# Fitting a nanobody to a CBS domain-containing protein

Let's begin with the surface our nanobody covers. It is mostly loops, with a little strand and helix, and it is rich in acidic side chains, among which sit prolines and a tryptophan. It belongs to our target, a cyclic nucleotide-binding/CBS domain-containing protein from Gammaproteobacteria.

Here is the target: MEEMIASGRTPTSVSDVMTRTLITVTDDTSVHDAMHEMRKNEVSSLVVEPNDSGEWGIMTRRDIVTKIVREGKSPTDITVGEIASRPVVTVAPETHLREAANTIAEKNISRLLVAGKDGEPMGITTETDIFGAIEQSGWLPEA

And here is the starting nanobody: DVQLQASGGGSVQAGGSLRLSCVASQNVSSFLLTGWYRQVPGSQRERVALIYKRSALYAGSVEGRFTISRDNAKNSIYLQMNNLKPEDSAVYYCRAGRKKSYWGQGTQVTVSS

The predicted pose of the binder on its target:
Amino acid sequence: MEEMIASGRTPTSVSDVMTRTLITVTDDTSVHDAMHEMRKNEVSSLVVEPNDSGEWGIMTRRDIVTKIVREGKSPTDITVGEIASRPVVTVAPETHLREAANTIAEKNISRLLVAGKDGEPMGITTETDIFGAIEQSGWLPEA
Amino acid sequence: DVQLQASGGGSVQAGGSLRLSCVASQNVSSFLLTGWYRQVPGSQRERVALIYKRSALYAGSVEGRFTISRDNAKNSIYLQMNNLKPEDSAVYYCRAGRKKSYWGQGTQVTVSS
Repeated sequence: MEEMIASGRTPTSVSDVMTRTLITVTDDTSVHDAMHEMRKNEVSSLVVEPNDSGEWGIMTRRDIVTKIVREGKSPTDITVGEIASRPVVTVAPETHLREAANTIAEKNISRLLVAGKDGEPMGITTETDIFGAIEQSGWLPEA
Repeated sequence: DVQLQASGGGSVQAGGSLRLSCVASQNVSSFLLTGWYRQVPGSQRERVALIYKRSALYAGSVEGRFTISRDNAKNSIYLQMNNLKPEDSAVYYCRAGRKKSYWGQGTQVTVSS
């Protein structure tokens, strides 16, 4: 994003603002190990690799708080697959930032997986990334 | 059950190359997901490369240096590792899955400076 602004181009699509480095875990990873991975990589969510459904998932810090901590469960006894959300909400890389912001608001979520034609993950973007880009580049009302 | 046998590890100088192989007991074309992971003692297993449908996904630390591929005729999954660094030293495990994940026994890669 910063490179586009410096070059005089305006970010308009999700691919312009997304984080391309994905931190992923397998479905059978313990929540304890997943929490360590989140801390090590300084992320608040992990992309969960497909299980037998073929769908990518996501597990967030909020999932851990609501499904493990509040319920008094042990994160060593529970796998990521048991608490992750599937399917993860996705958008195409060419999706306009306004449309992505609408999806975030409508689904009451804070992040989206950016996926290609075959459903392959390309990146992740957050509500903060999308709104920051719109704020810096001005409002883009075009569809 | 699926049997996976990994091989091709060894010792190499930094900057060198290795090619890992993983032979499956069943047709690899039927797997939704095939990949390579690595683990150093005391750390979690981490994804190195993954084939999902027709696309490959790489860890940031190996992108541009490693290439995953699949040969359906040989029921094999490969990891070509170029420009190896000491940080790449680990036990490398192959994975294949549809309903559940199957793992190879691992093959040691040691990169010396």

Every structure is computed, and every effect comes from comparing predicted interfaces rather than from measurement. Numbering runs sequentially along each chain, without an antibody scheme. The starting nanobody is our first lead.

## Arg54Tyr and Leu57Phe

With Arg54Tyr and Leu57Phe, both in CDR2, the predicted interaction loses much of its strength against the current lead. The binder's Arg54 grazes target Asp118, and its Leu57 lies lightly against target Leu22, Thr24, Trp56 and Pro121. The variant cannot be placed reliably, so we have no new contacts to inspect. Lost charge or added bulk could be responsible.

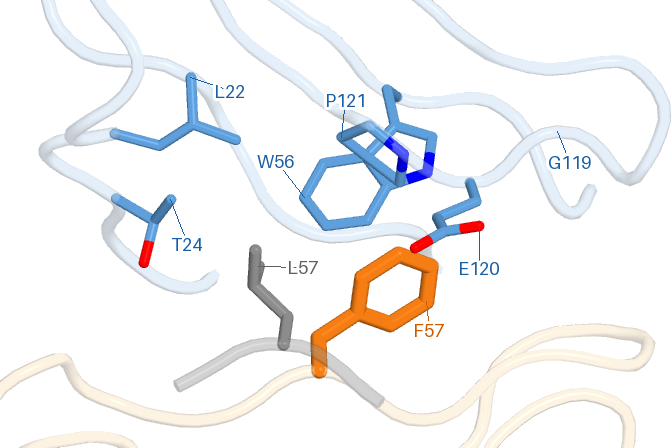
Leu57Phe, with the old side chain gray, the new one orange, and target residues including Trp56 and Pro121 blue. These views use one predicted model apiece and draw its polar contacts as dashes; a bond that most other predictions lack is treated as absent in the text.

## Leu50Arg and Arg98Tyr

What happens to predicted binding with Leu50Arg and Arg98Tyr? It drops sharply. In the lead, CDR2's Leu50 rests against target Glu49 and Trp56, while CDR3's Arg98 brushes target Asn51 and Asp52. The variant finds no convincing position. Even on an acidic surface, arginine may be a poor replacement for a packed leucine, though either substitution could be at fault.

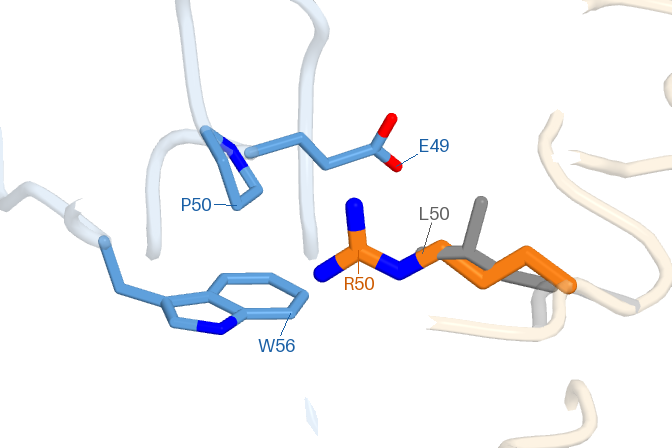
Leu50Arg, overlaid on the lead's pose, near target Glu49, Pro50 and Trp56.

## Tyr52Phe and Lys53His

Next we assess Tyr52Phe and Lys53His in CDR2, and the modelled binder underperforms the current lead. Phenylalanine keeps the packing against target Pro50 and Trp56 but, lacking a hydroxyl, meets target Gly54 without the backbone hydrogen bond. Histidine gives up lysine's bond to the backbone of target Asp118. Either loss could matter.

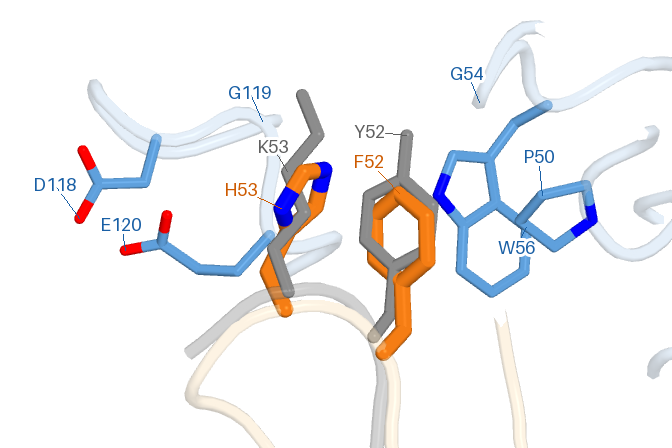
Tyr52Phe and Lys53His beside target Pro50, Gly54, Trp56 and Asp118.

## Leu32Phe

Modelling suggests that with Leu32Phe, in CDR1, the binder gains affinity. Leucine packs only against target Gly54, whereas phenylalanine also reaches target Pro50 and Asn51. The broad ring probably covers this loop more fully. This variant becomes the current lead.

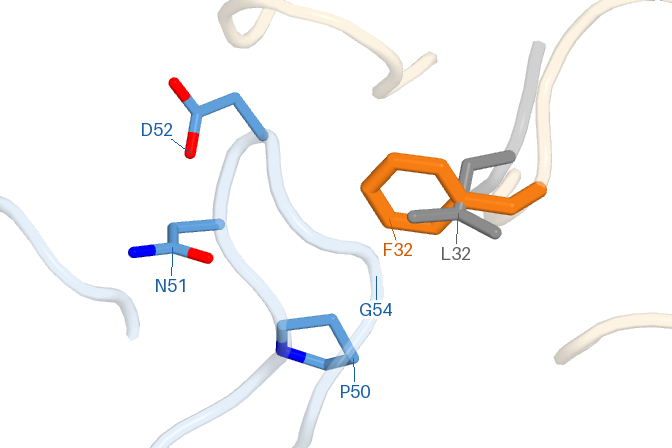
Leu32Phe beside target Pro50, Asn51 and Gly54.

## Phe32Leu and Tyr52Asn

Modelled with the target, the Phe32Leu and Tyr52Asn variant seems a far weaker binder. Both rings lie against target Pro50 in the lead, and without them no dependable complex emerges. Notice that this is simply the starting nanobody, which does dock, plus Tyr52Asn. That points to asparagine, presumably too short to replace tyrosine's packing and hydrogen bond.

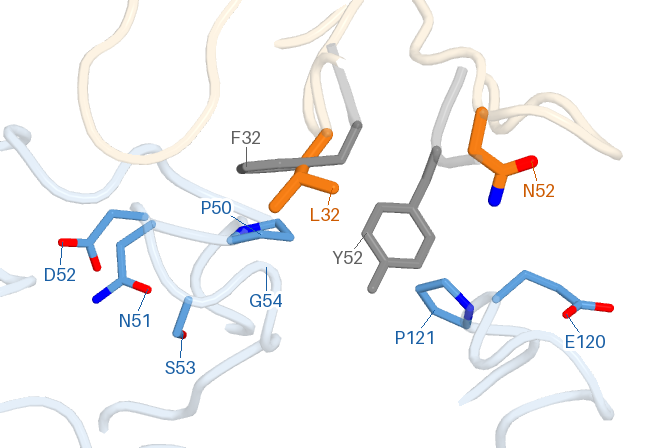
Tyr52Asn and Phe32Leu, overlaid on the lead's pose, near target Pro50 and Gly54.

## Phe32His and Tyr52Leu

The Phe32His and Tyr52Leu variant shows greatly reduced predicted binding. The lead's contacts with target Pro50, Gly54 and Trp56 again give way to an uncertain placement. Histidine is more polar than phenylalanine, and leucine lacks tyrosine's ring and hydroxyl, but we cannot separate their effects.

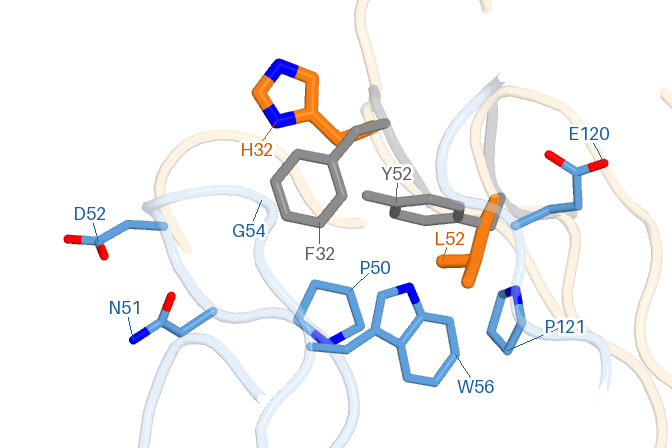
Tyr52Leu and Phe32His, overlaid on the lead's pose, near target Pro50, Gly54 and Trp56.

## Phe32Leu and Ser55Thr

With Phe32Leu and Ser55Thr, the computed interaction loses strength against the current lead. Leucine keeps target Gly54 but lets go of Pro50 and Asn51. In CDR2, threonine sits against target Glu120 just as serine does. Elsewhere, binder Leu57 settles onto target Trp56, and binder Gln44 loses a hydrogen bond to target Glu37. Given the Leu32Phe result, the missing ring is the likelier cause.

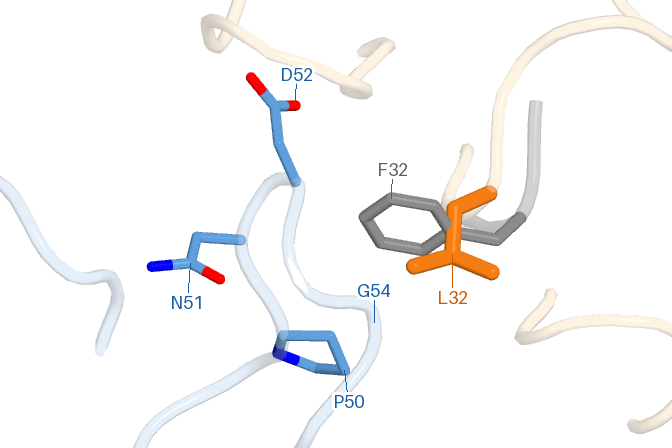
Phe32Leu beside target Pro50, Asn51 and Gly54.

## Gly97Leu and Arg98Lys

With Gly97Leu and Arg98Lys in CDR3, predicted binding goes up a long way. Glycine makes no lasting contact, but leucine lies against target Pro50 and Asn51. Lysine, like the arginine before it, only skims the target. Binder Lys53 gains packing with target Asp118, and binder Ser55 a hydrogen bond to target Glu120, while the binder's Phe32 and Leu50 ease off target Pro50 and Glu49, respectively.

Leucine filling an empty space is a plausible explanation, although no variant isolates it. We carry both substitutions forward.

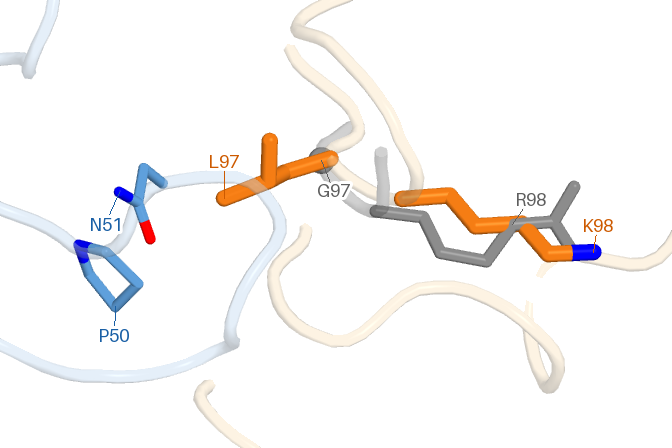
Gly97Leu and Arg98Lys with target Pro50 and Asn51.

## Ser30Glu

Now we assess Ser30Glu, and the modelled binder performs about like the current lead. Neither side chain at this CDR1 position holds a contact, so the added charge probably lies too far away to matter. Binder Phe32 regains target Pro50, while binder Leu97 loses target Asn51. We keep serine.

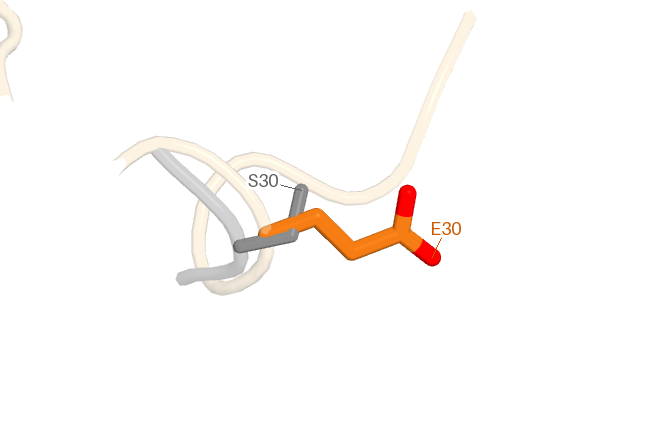
Ser30Glu, with no target residue close enough to draw.

## Leu57Ile and Lys99Tyr

Modelling suggests that Leu57Ile and Lys99Tyr cost the binder much of its affinity. In the lead, binder Leu57 nestles against target Trp56 and Pro121, and CDR3's Lys99 just reaches target Asp52. The variant has no trustworthy pose. Isoleucine's branching may fit badly, or the lost positive charge may matter.

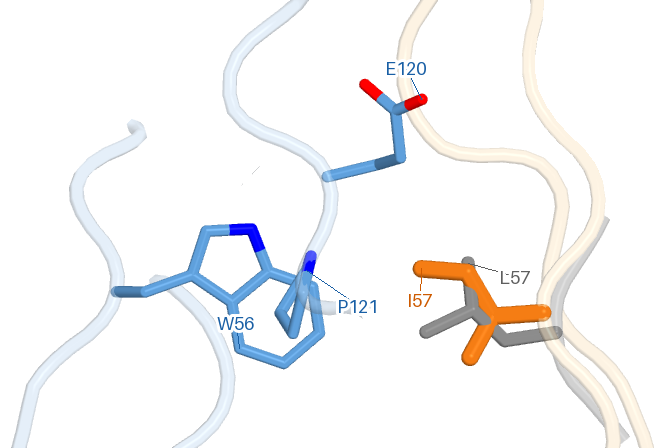
Leu57Ile beside target Trp56, Glu120 and Pro121.

## Phe32Ile and Ser55His

In the modelled complex, the Phe32Ile and Ser55His variant appears to be a stronger binder. Isoleucine keeps the contacts phenylalanine now makes, with target Asp52 and Gly54. Histidine trades serine's hydrogen bond to target Glu120 for one to target Asp118, and packs against both. The binder's Arg47 and Leu50 also gain packing with target Thr24 and Glu49, respectively.

Histidine's longer reach may suit this acidic loop, but the gain belongs to the pair. Both enter the current lead.

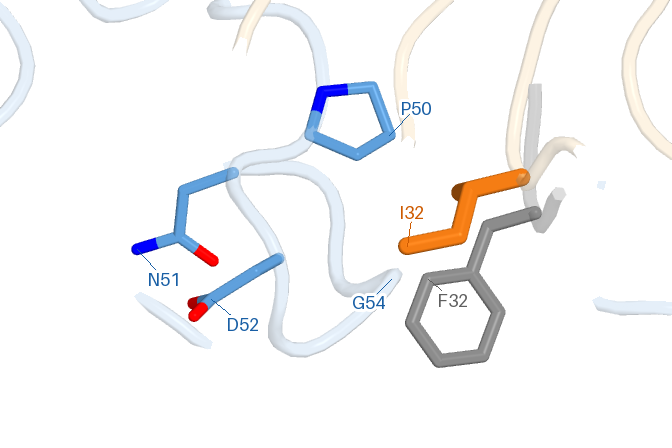
Phe32Ile beside target Asp52 and Gly54.

## Lys53Asn and Leu97Trp

The Lys53Asn and Leu97Trp variant shows much poorer predicted binding. In the lead, the lysine bonds to the backbone of target Asp118, and the leucine covers target Pro50 and Asn51. With no reliable placement for the variant, we can only suspect that asparagine is too short or tryptophan too large.

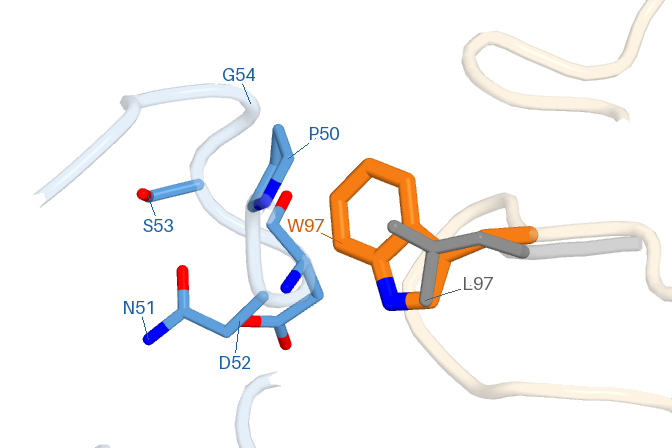
Leu97Trp, overlaid on the lead's pose, near target Pro50 and Asn51.

## Ile32Leu and Ser101Arg

With Ile32Leu and Ser101Arg, the predicted interaction is weaker than the current lead's. Leucine gives up isoleucine's packing and only grazes target Pro50 and Gly54. In CDR3, where serine brushes target Asp28, arginine forms salt bridges with target Asp27 and Asp52.

But look elsewhere. Binder Arg47 loses its salt bridge to target Glu49, binder Tyr52 its bond to target Gly54, and binder Lys53 its packing with target Asp118. The new bridges apparently cannot repay those losses.

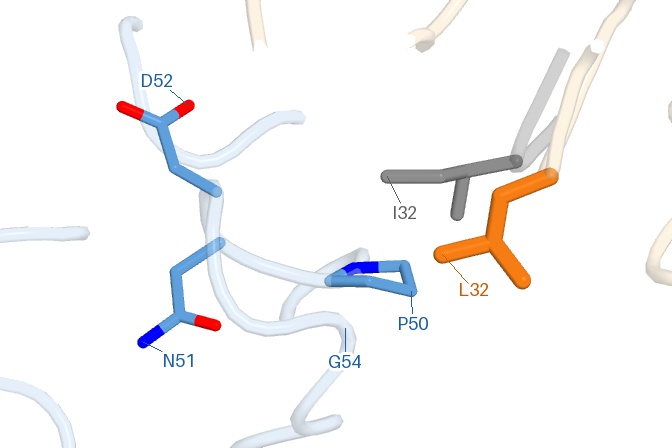
Ile32Leu beside target Pro50, Asp52 and Gly54.

## Lys99Arg

What does Lys99Arg do to predicted binding? It stays roughly put. Both side chains are positive and make only glancing contact with target Asp52, so the target probably sees little difference. We keep lysine.

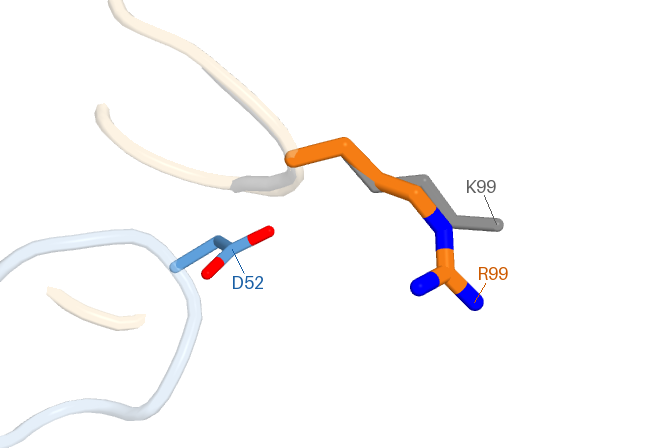
Lys99Arg beside target Asp52.

## Leu97Val

When we assess Leu97Val, the modelled binder roughly matches the current lead. Valine keeps target Asn51 but loses Pro50. Binder Trp103 gains a hydrogen bond to target Asp28, while the binder's Arg47 and Lys53 lose some packing. A smaller aliphatic side chain seems sufficient here, but the lead keeps leucine.

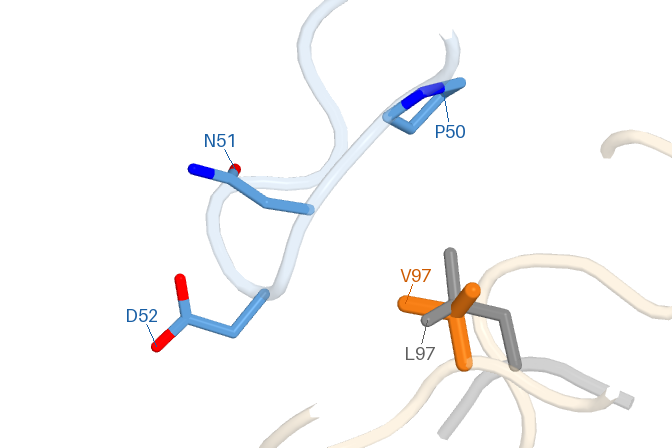
Leu97Val beside target Pro50, Asn51 and Asp52.

## What this target wants from a binder

Our best design carries Leu32Ile, Ser55His, Gly97Leu and Arg98Lys. Its interface is confidently modelled, and it is predicted to bind far better than the starting nanobody.

Here is its sequence: DVQLQASGGGSVQAGGSLRLSCVASQNVSSFILTGWYRQVPGSQRERVALIYKRHALYAGSVEGRFTISRDNAKNSIYLQMNNLKPEDSAVYYCRALKKKSYWGQGTQVTVSS

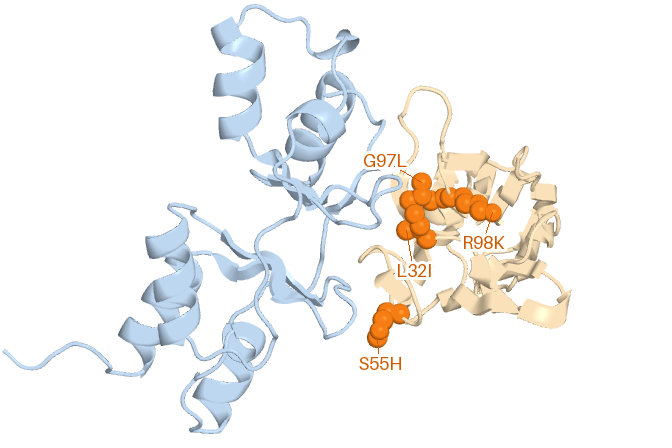
The final complex, with the target pale blue, the binder pale orange, and side chains that differ from the start as orange spheres.

The predictions favor hydrophobic cover for the target loop from Pro50 to Trp56. On the binder, that means leucine or valine at 97, isoleucine or phenylalanine rather than leucine at 32, and tyrosine at 52, offering both a ring and a hydrogen bond. The binder's Leu50 and Leu57 add packing against target Trp56.

Around that patch, they favor polar partners for the target's acids. The binder's Lys53, Arg54 and His55 engage target Asp118. Its Tyr37, Arg47 and Arg95, never varied here, engage target Glu49.

They argue against shrinking the binder's Tyr52 and, less certainly because the substitutions come in pairs, against arginine at 50, tryptophan at 97, or replacing Lys53 or Leu57. And even on so acidic a surface, they give no reason to trade established contacts for new salt bridges.